Student: The target is the UbiC transcription regulator-associated domain-containing protein from Pigmentiphaga sp. NML080357.

Target sequence: MMRRLHSRDGHPYLAARFVLDRELFKQGPPKRFRHEATLPILHELAGKRIAQANQVMTIGSADREMAALLELPLNAPVAHVVRRAIDTSGKLIYVGEGIYRGDSVRLEIALI

Starting minibinder: MTEEEKKIKELKELKKELKKIKKSGDLSDENYVKVLTAMAELAKIVSKDQSREVSKLIFEVMVLIEEIFESESSN

Predicted complex (target, then binder):
Amino acid sequence: MMRRLHSRDGHPYLAARFVLDRELFKQGPPKRFRHEATLPILHELAGKRIAQANQVMTIGSADREMAALLELPLNAPVAHVVRRAIDTSGKLIYVGEGIYRGDSVRLEIALI
Amino acid sequence: MTEEEKKIKELKELKKELKKIKKSGDLSDENYVKVLTAMAELAKIVSKDQSREVSKLIFEVMVLIEEIFESESSN
């Protein structure tokens, strides 16, 4: 599992974690995944083998850990985003989770 | 226009907008909100089972989003 914290002007805005298929991680090579975005590398290695991809976004409130990581007040709005990719053999080869600060985010949500 | 064709059109429009933001190299507050809005739009599109073609485009949109946030300068 790899973890990253993204900051802009000294202010964290994204805390991310991801898990990648072991064989694809080795092919990267592993050093690349430490310093470069994960999905672009995965696209290079296995893009033609992607059979399904999805993303789920949920609006939530920052708990104590999230608030500390993102330097937000407790219960501040955050976006929880999970991304998944499944290859043509039906194997889940990527899971990524991102927690985005939401203090200036505006989302349109259908009530039905 | 079929539901699949509508999704393909929407995904291509998302890719176009995200490529513009990536090319700018600027993650201002305005662009941050635009990228999060694009992620919400993507979530609406991917709520159902999709063809391989739609799934490939969804993945490509996800790739662009990560490029904007995780590797802005590649240094």

Tutor: Every structure and binding outcome here is a computed prediction, not a measurement.

Student: How does the binder change S74D rate?

Tutor: Neutral, by prediction. This loop position has no steady contact as serine and only grazes target L5 and S7 as aspartate. The starting design remains our reference.

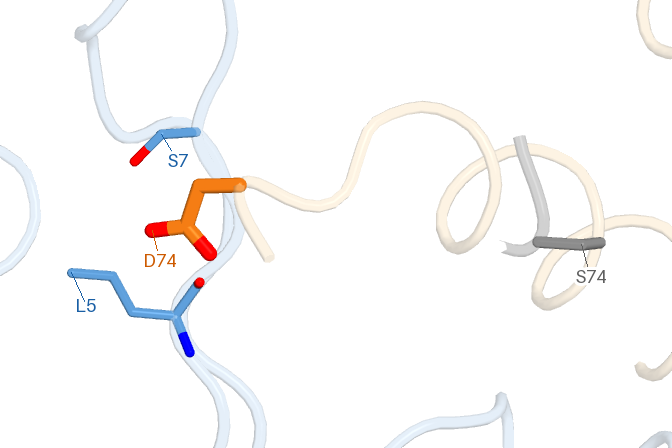
S74D near target L5 and S7, with the old side chain (overlaid on the new pose) gray, the new orange and target residues blue. Each close-up shows one of several predicted models, with close polar atoms joined by dashes; only those that persist from model to model count as bonds in the text.

Student: Is binding gained or reduced with L27N, E67L and F69L?

Tutor: Neither; predicted binding is about the same. Binder positions 27 and 69 stop packing against target Y13, while 67 still meets target P40. A new salt bridge from binder E70 to target R83 may compensate. The reference stays.

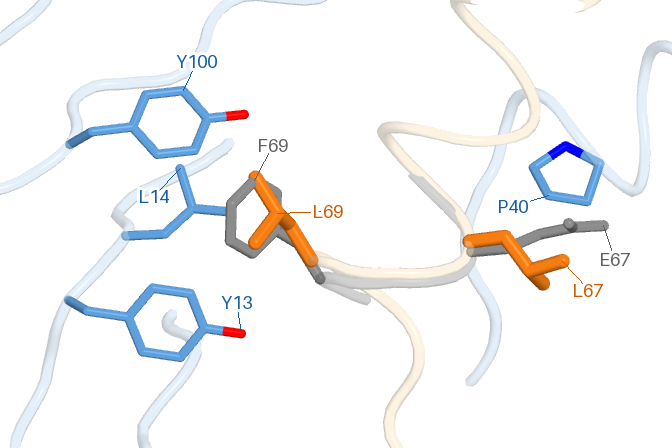
F69L and E67L with target Y13, L14, P40 and Y100.

Student: What does Y32D do to target engagement?

Tutor: It is predicted to weaken it. In helix 2, the tyrosine packs against target Y13 and hydrogen-bonds to the target's R101 backbone. Aspartate trades both for a salt bridge to target R8, which binder L27 and D29 let go. Charge seems a poor substitute for the ring.

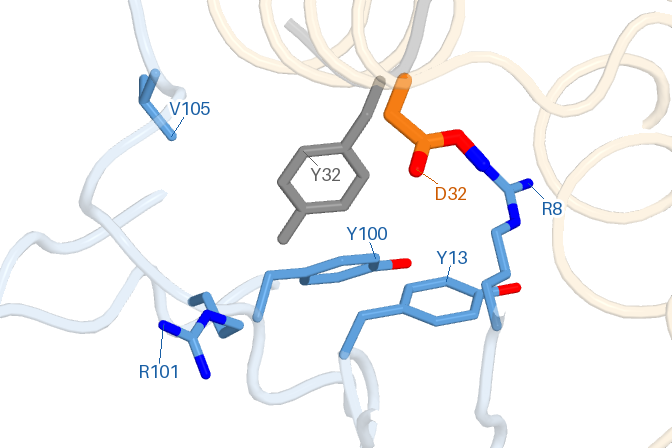
Y32D with target R8, Y13 and R101.

Student: How would you rate A40T with A43Y?

Tutor: Harmful, the prediction says. Both helix 2 alanines lightly brush target M57. Threonine packs against it, but tyrosine finds no steady partner, and binder R52 and S55 lose packing on target A51 and Q52.

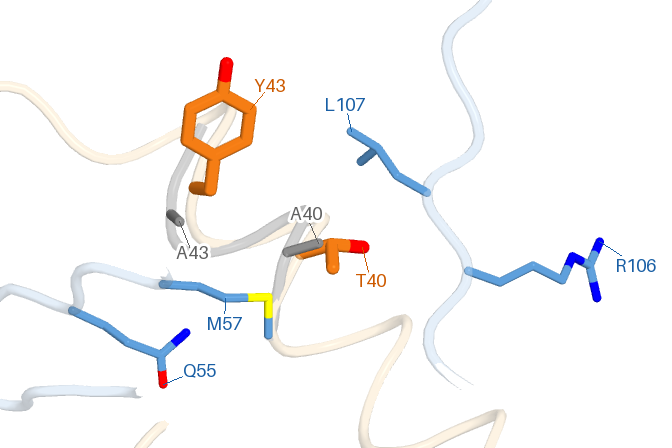
A40T and A43Y with target Q55 and M57.

Student: Does A43F alone gain or reduce binding?

Tutor: Predicted binding is greatly reduced, with no reliable placement of the binder. Alanine sits close to target Q55 and M57, so I infer that an aromatic ring is too bulky there.

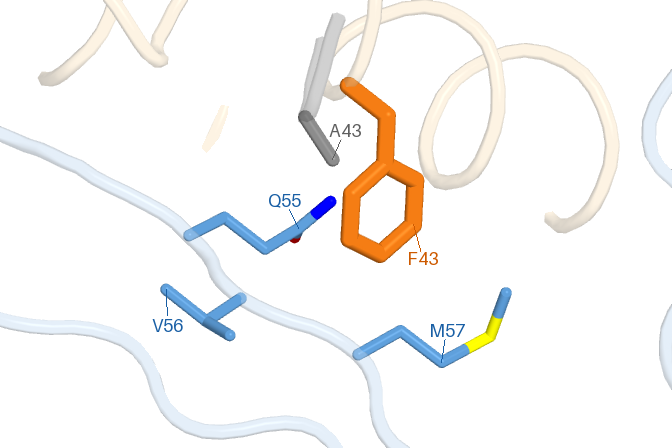
A43F with target Q55, V56 and M57.

Student: What follows from A40P with E67K?

Tutor: Much weaker predicted engagement, and no trustworthy pose. Proline may disrupt helix 2, while lysine reverses a charge beside target P40. Either could be responsible.

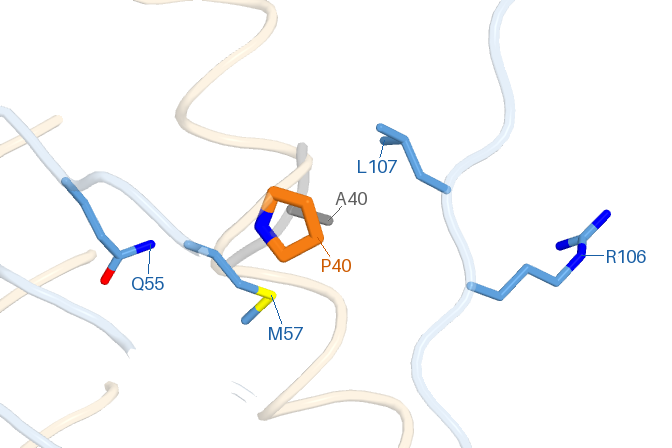
A40P with target M57 and L107.

Student: How does F69I rate?

Tutor: Beneficial, by prediction, and it becomes the reference. In helix 3, isoleucine keeps contact with target Y13 and Y100 but gives up H6 and L14. Binder E70 now reaches target L14 and R83. That also happens in the neutral variant containing F69L, so contacts explain the gain only partly.

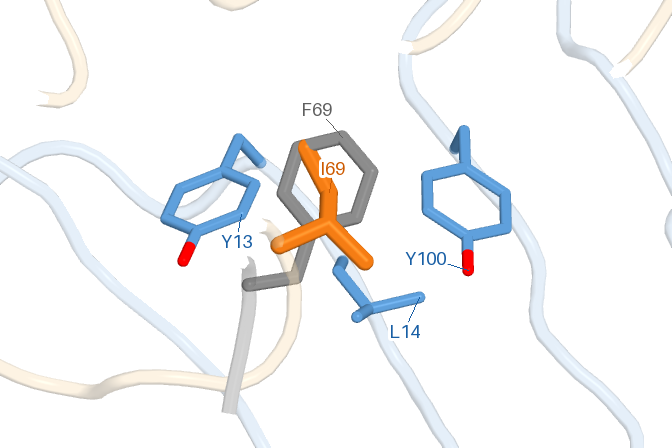
F69I with target Y13, L14 and Y100.

Student: Is binding gained or reduced with T37D and F59T?

Tutor: Sharply reduced in the prediction, which gives no dependable complex. In the reference, binder T37 hydrogen-bonds to the target's R106 backbone, and F59 nestles among target L39, L42, H43, I50, A53 and A85. Threonine probably underfills that largely hydrophobic pocket, though T37D may contribute.

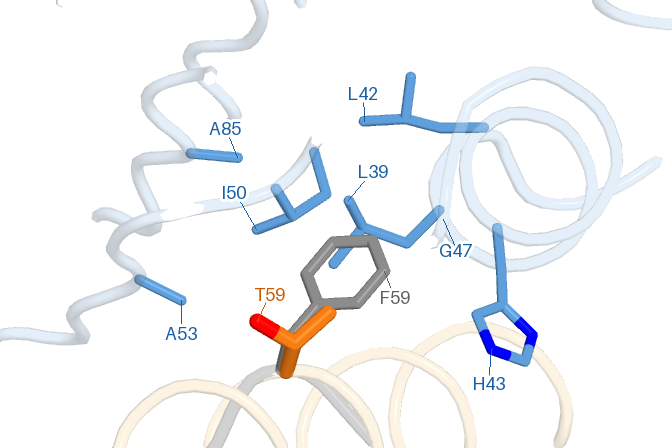
F59T, overlaid on the reference pose, with target L39, L42, H43 and I50.

Student: What would T37I with A43T do to engagement?

Tutor: Strengthen it, the model predicts, so both carry forward. Isoleucine swaps the bond to target R106 for packing on L107. Threonine, where alanine hardly touched, packs on target V56 and hydrogen-bonds to Q55 and the M57 backbone. A small polar side chain seems to suit this strand, but the pair shares the credit.

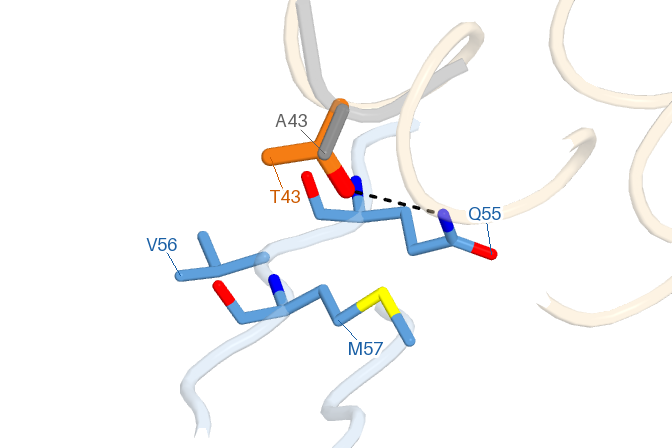
A43T with target Q55, V56 and M57.

Student: How do V63L, E70D and S73N rate?

Tutor: Very harmful, as modelled. Leucine keeps valine's partners, but the shorter aspartate loses the salt bridge to target R4 and shifts toward E36 and A37. Asparagine drops serine's bond to the target's S7 backbone. Binder F59 also loses some pocket contacts, so the damage may be spread out.

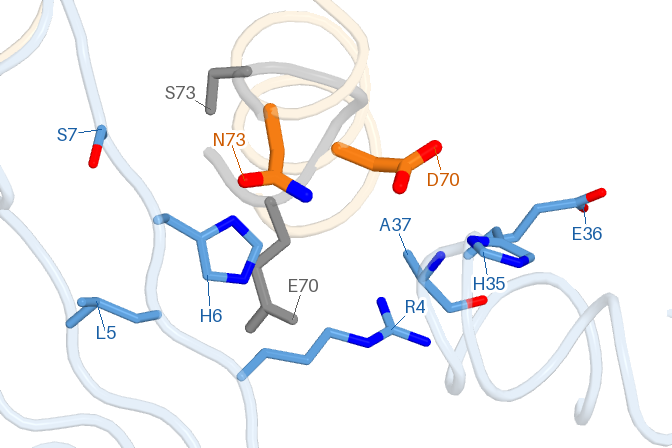
E70D and S73N with target R4, S7, E36 and A37.

Student: Do M39E, R52E and I69L gain or reduce binding?

Tutor: Predicted binding falls steeply, leaving no credible pose. Binder M39 packs on target M57 and Y100, where burying a charge would be costly. R52E reverses a charge near target K48, and I69L reshapes a contact with target Y13. None is isolated.

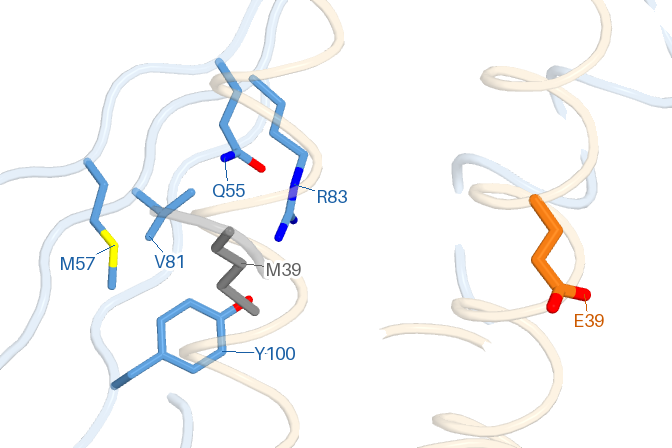
M39E, overlaid on the reference pose, with target Q55, M57 and Y100.

Student: What is the consequence of V33I, L36P and S55Q?

Tutor: Far weaker predicted engagement. Proline loses leucine's packing on target M57 and Y100 and may distort helix 2. Isoleucine makes no steady contact where valine made little, and glutamine moves serine's hydrogen bond from the target's A51 backbone to A53. I suspect the proline most.

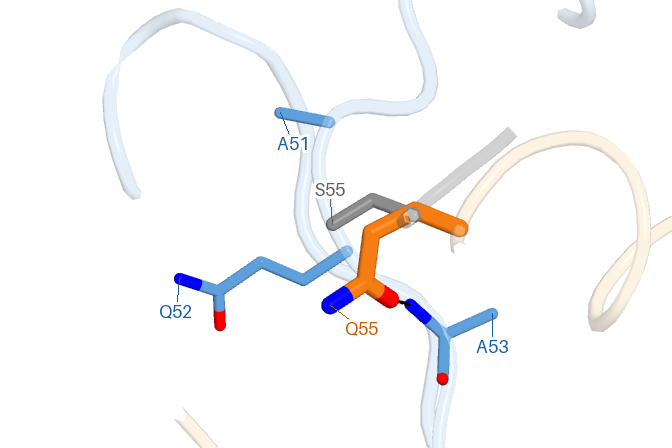
S55Q with target A51, Q52 and A53.

Student: How would you rate S55I, E66K and S73W?

Tutor: Predicted to be very harmful, with no convincing placement. Binder E66 bonds to the target's T38 and L39 backbone and pairs with R83, which would likely repel lysine. The other changes remove hydroxyls that bond to the target's backbone at A51 and S7, so all three are suspect.

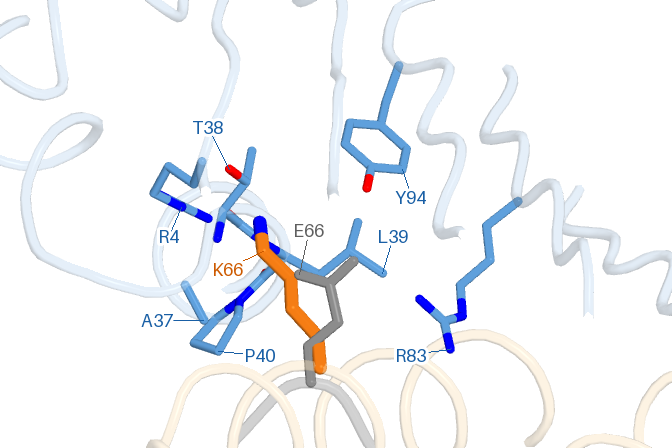
E66K, overlaid on the reference pose, with target T38, L39 and R83.

Student: Is binding gained or reduced with V33A, E66D and E72Y?

Tutor: Gained, by prediction, making this the reference. Aspartate keeps the links to target L39 and R83 and adds packing on P40, though bonds to T38 and Y94 go. The alanine and tyrosine only skim the target. Binder Y32 and M39 add packing on target V105, Q55 and V81, which may help, but no single change can be credited.

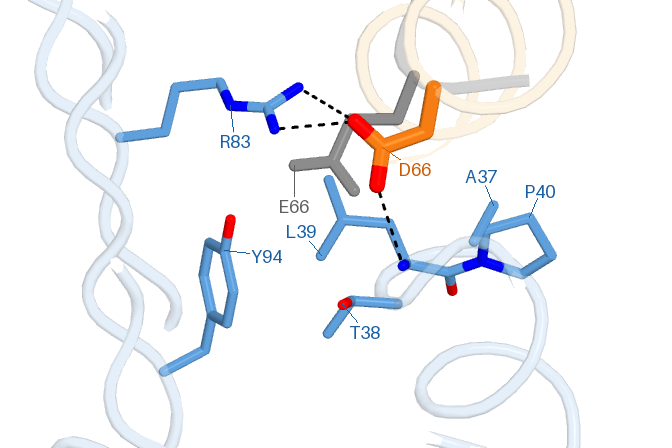
E66D with target T38, L39, P40 and R83.

Student: What do L27A, M39R and Y72A do to engagement?

Tutor: It is predicted to weaken drastically, with no reliable pose. Alanine shortens binder L27, which packs on target R8 and Y13, while Y72 has little contact to lose. Arginine puts a charge against target M57, V81 and Y100. Both charged replacements of M39 accompany large losses, though neither comes alone.

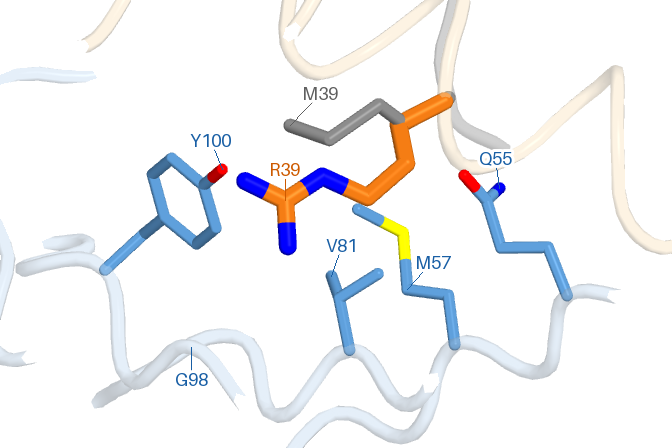
M39R, overlaid on the reference pose, with target M57, V81 and Y100.

Student: How does Y32L with M62E rate?

Tutor: Harmful, in the prediction. Leucine keeps target Y13 but loses Y100, V105 and the R101 bond. Glutamate stays against target R83 without forming a salt bridge, and loses methionine's packing on target L39. Both probably cover less hydrophobic surface.

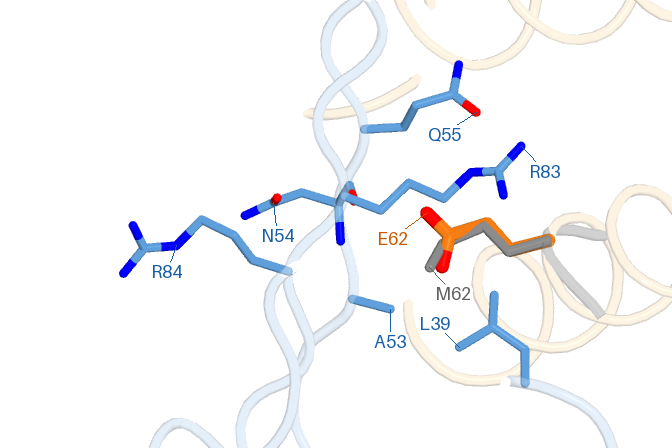
M62E with target L39 and R83.

Student: Do F59L, V63Y and S73T gain or reduce binding?

Tutor: They greatly reduce predicted binding. Leucine reaches only target I50 and A53 in phenylalanine's pocket. Tyrosine hydrogen-bonds to target H43 but leaves P40, and threonine loses serine's bond to target Y13. The underfilled pocket is my main suspect.

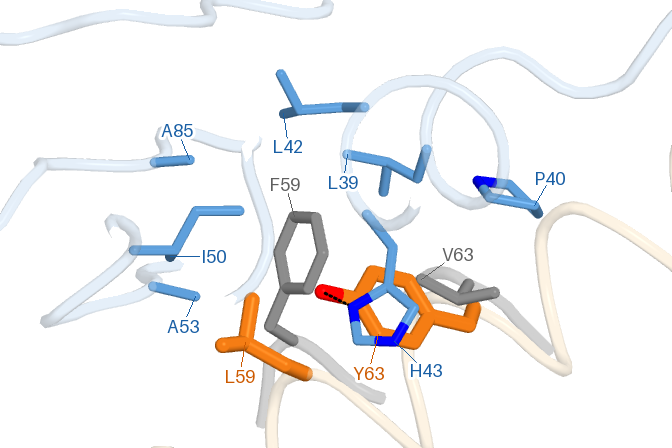
F59L and V63Y with target P40, H43, I50 and A53.

Student: Which design is best overall?

Tutor: The one carrying V33A, T37I, A43T, E66D, F69I and E72Y, predicted to bind far better than the start.

Final sequence: MTEEEKKIKELKELKKELKKIKKSGDLSDENYAKVLIAMAELTKIVSKDQSREVSKLIFEVMVLIDEIIESYSSN

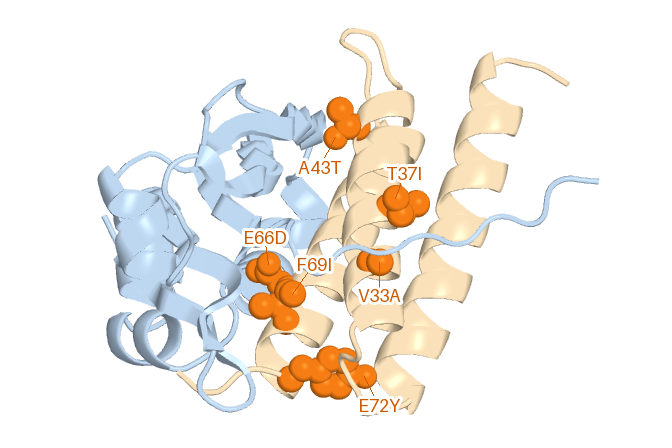
The final complex, with the target pale blue, the binder pale orange and changed side chains as orange spheres.

Student: What does this target want from a binder?

Tutor: The predictions favor hydrophobic packing from two helices, though much of the evidence comes from combined changes. On binder helix 3, they favor aromatic F59 in the pocket around target L39 and I50, nonpolar M62 and V63 beside it, and isoleucine at 69 against target Y13. On helix 2, they favor Y32, L36 and M39 across target Y100 and its surroundings, with I37 on target L107.

The favored polar contacts are a small hydroxyl at binder 43 for the target's Q55 to M57 strand, an acid at 66 for target R83, glutamate at 70 for target R4, and serines at 55 and 73. The predictions argue against rings at binder 43, charges at 39, lysine at 66, prolines in helix 2, and smaller side chains at 32 or 59.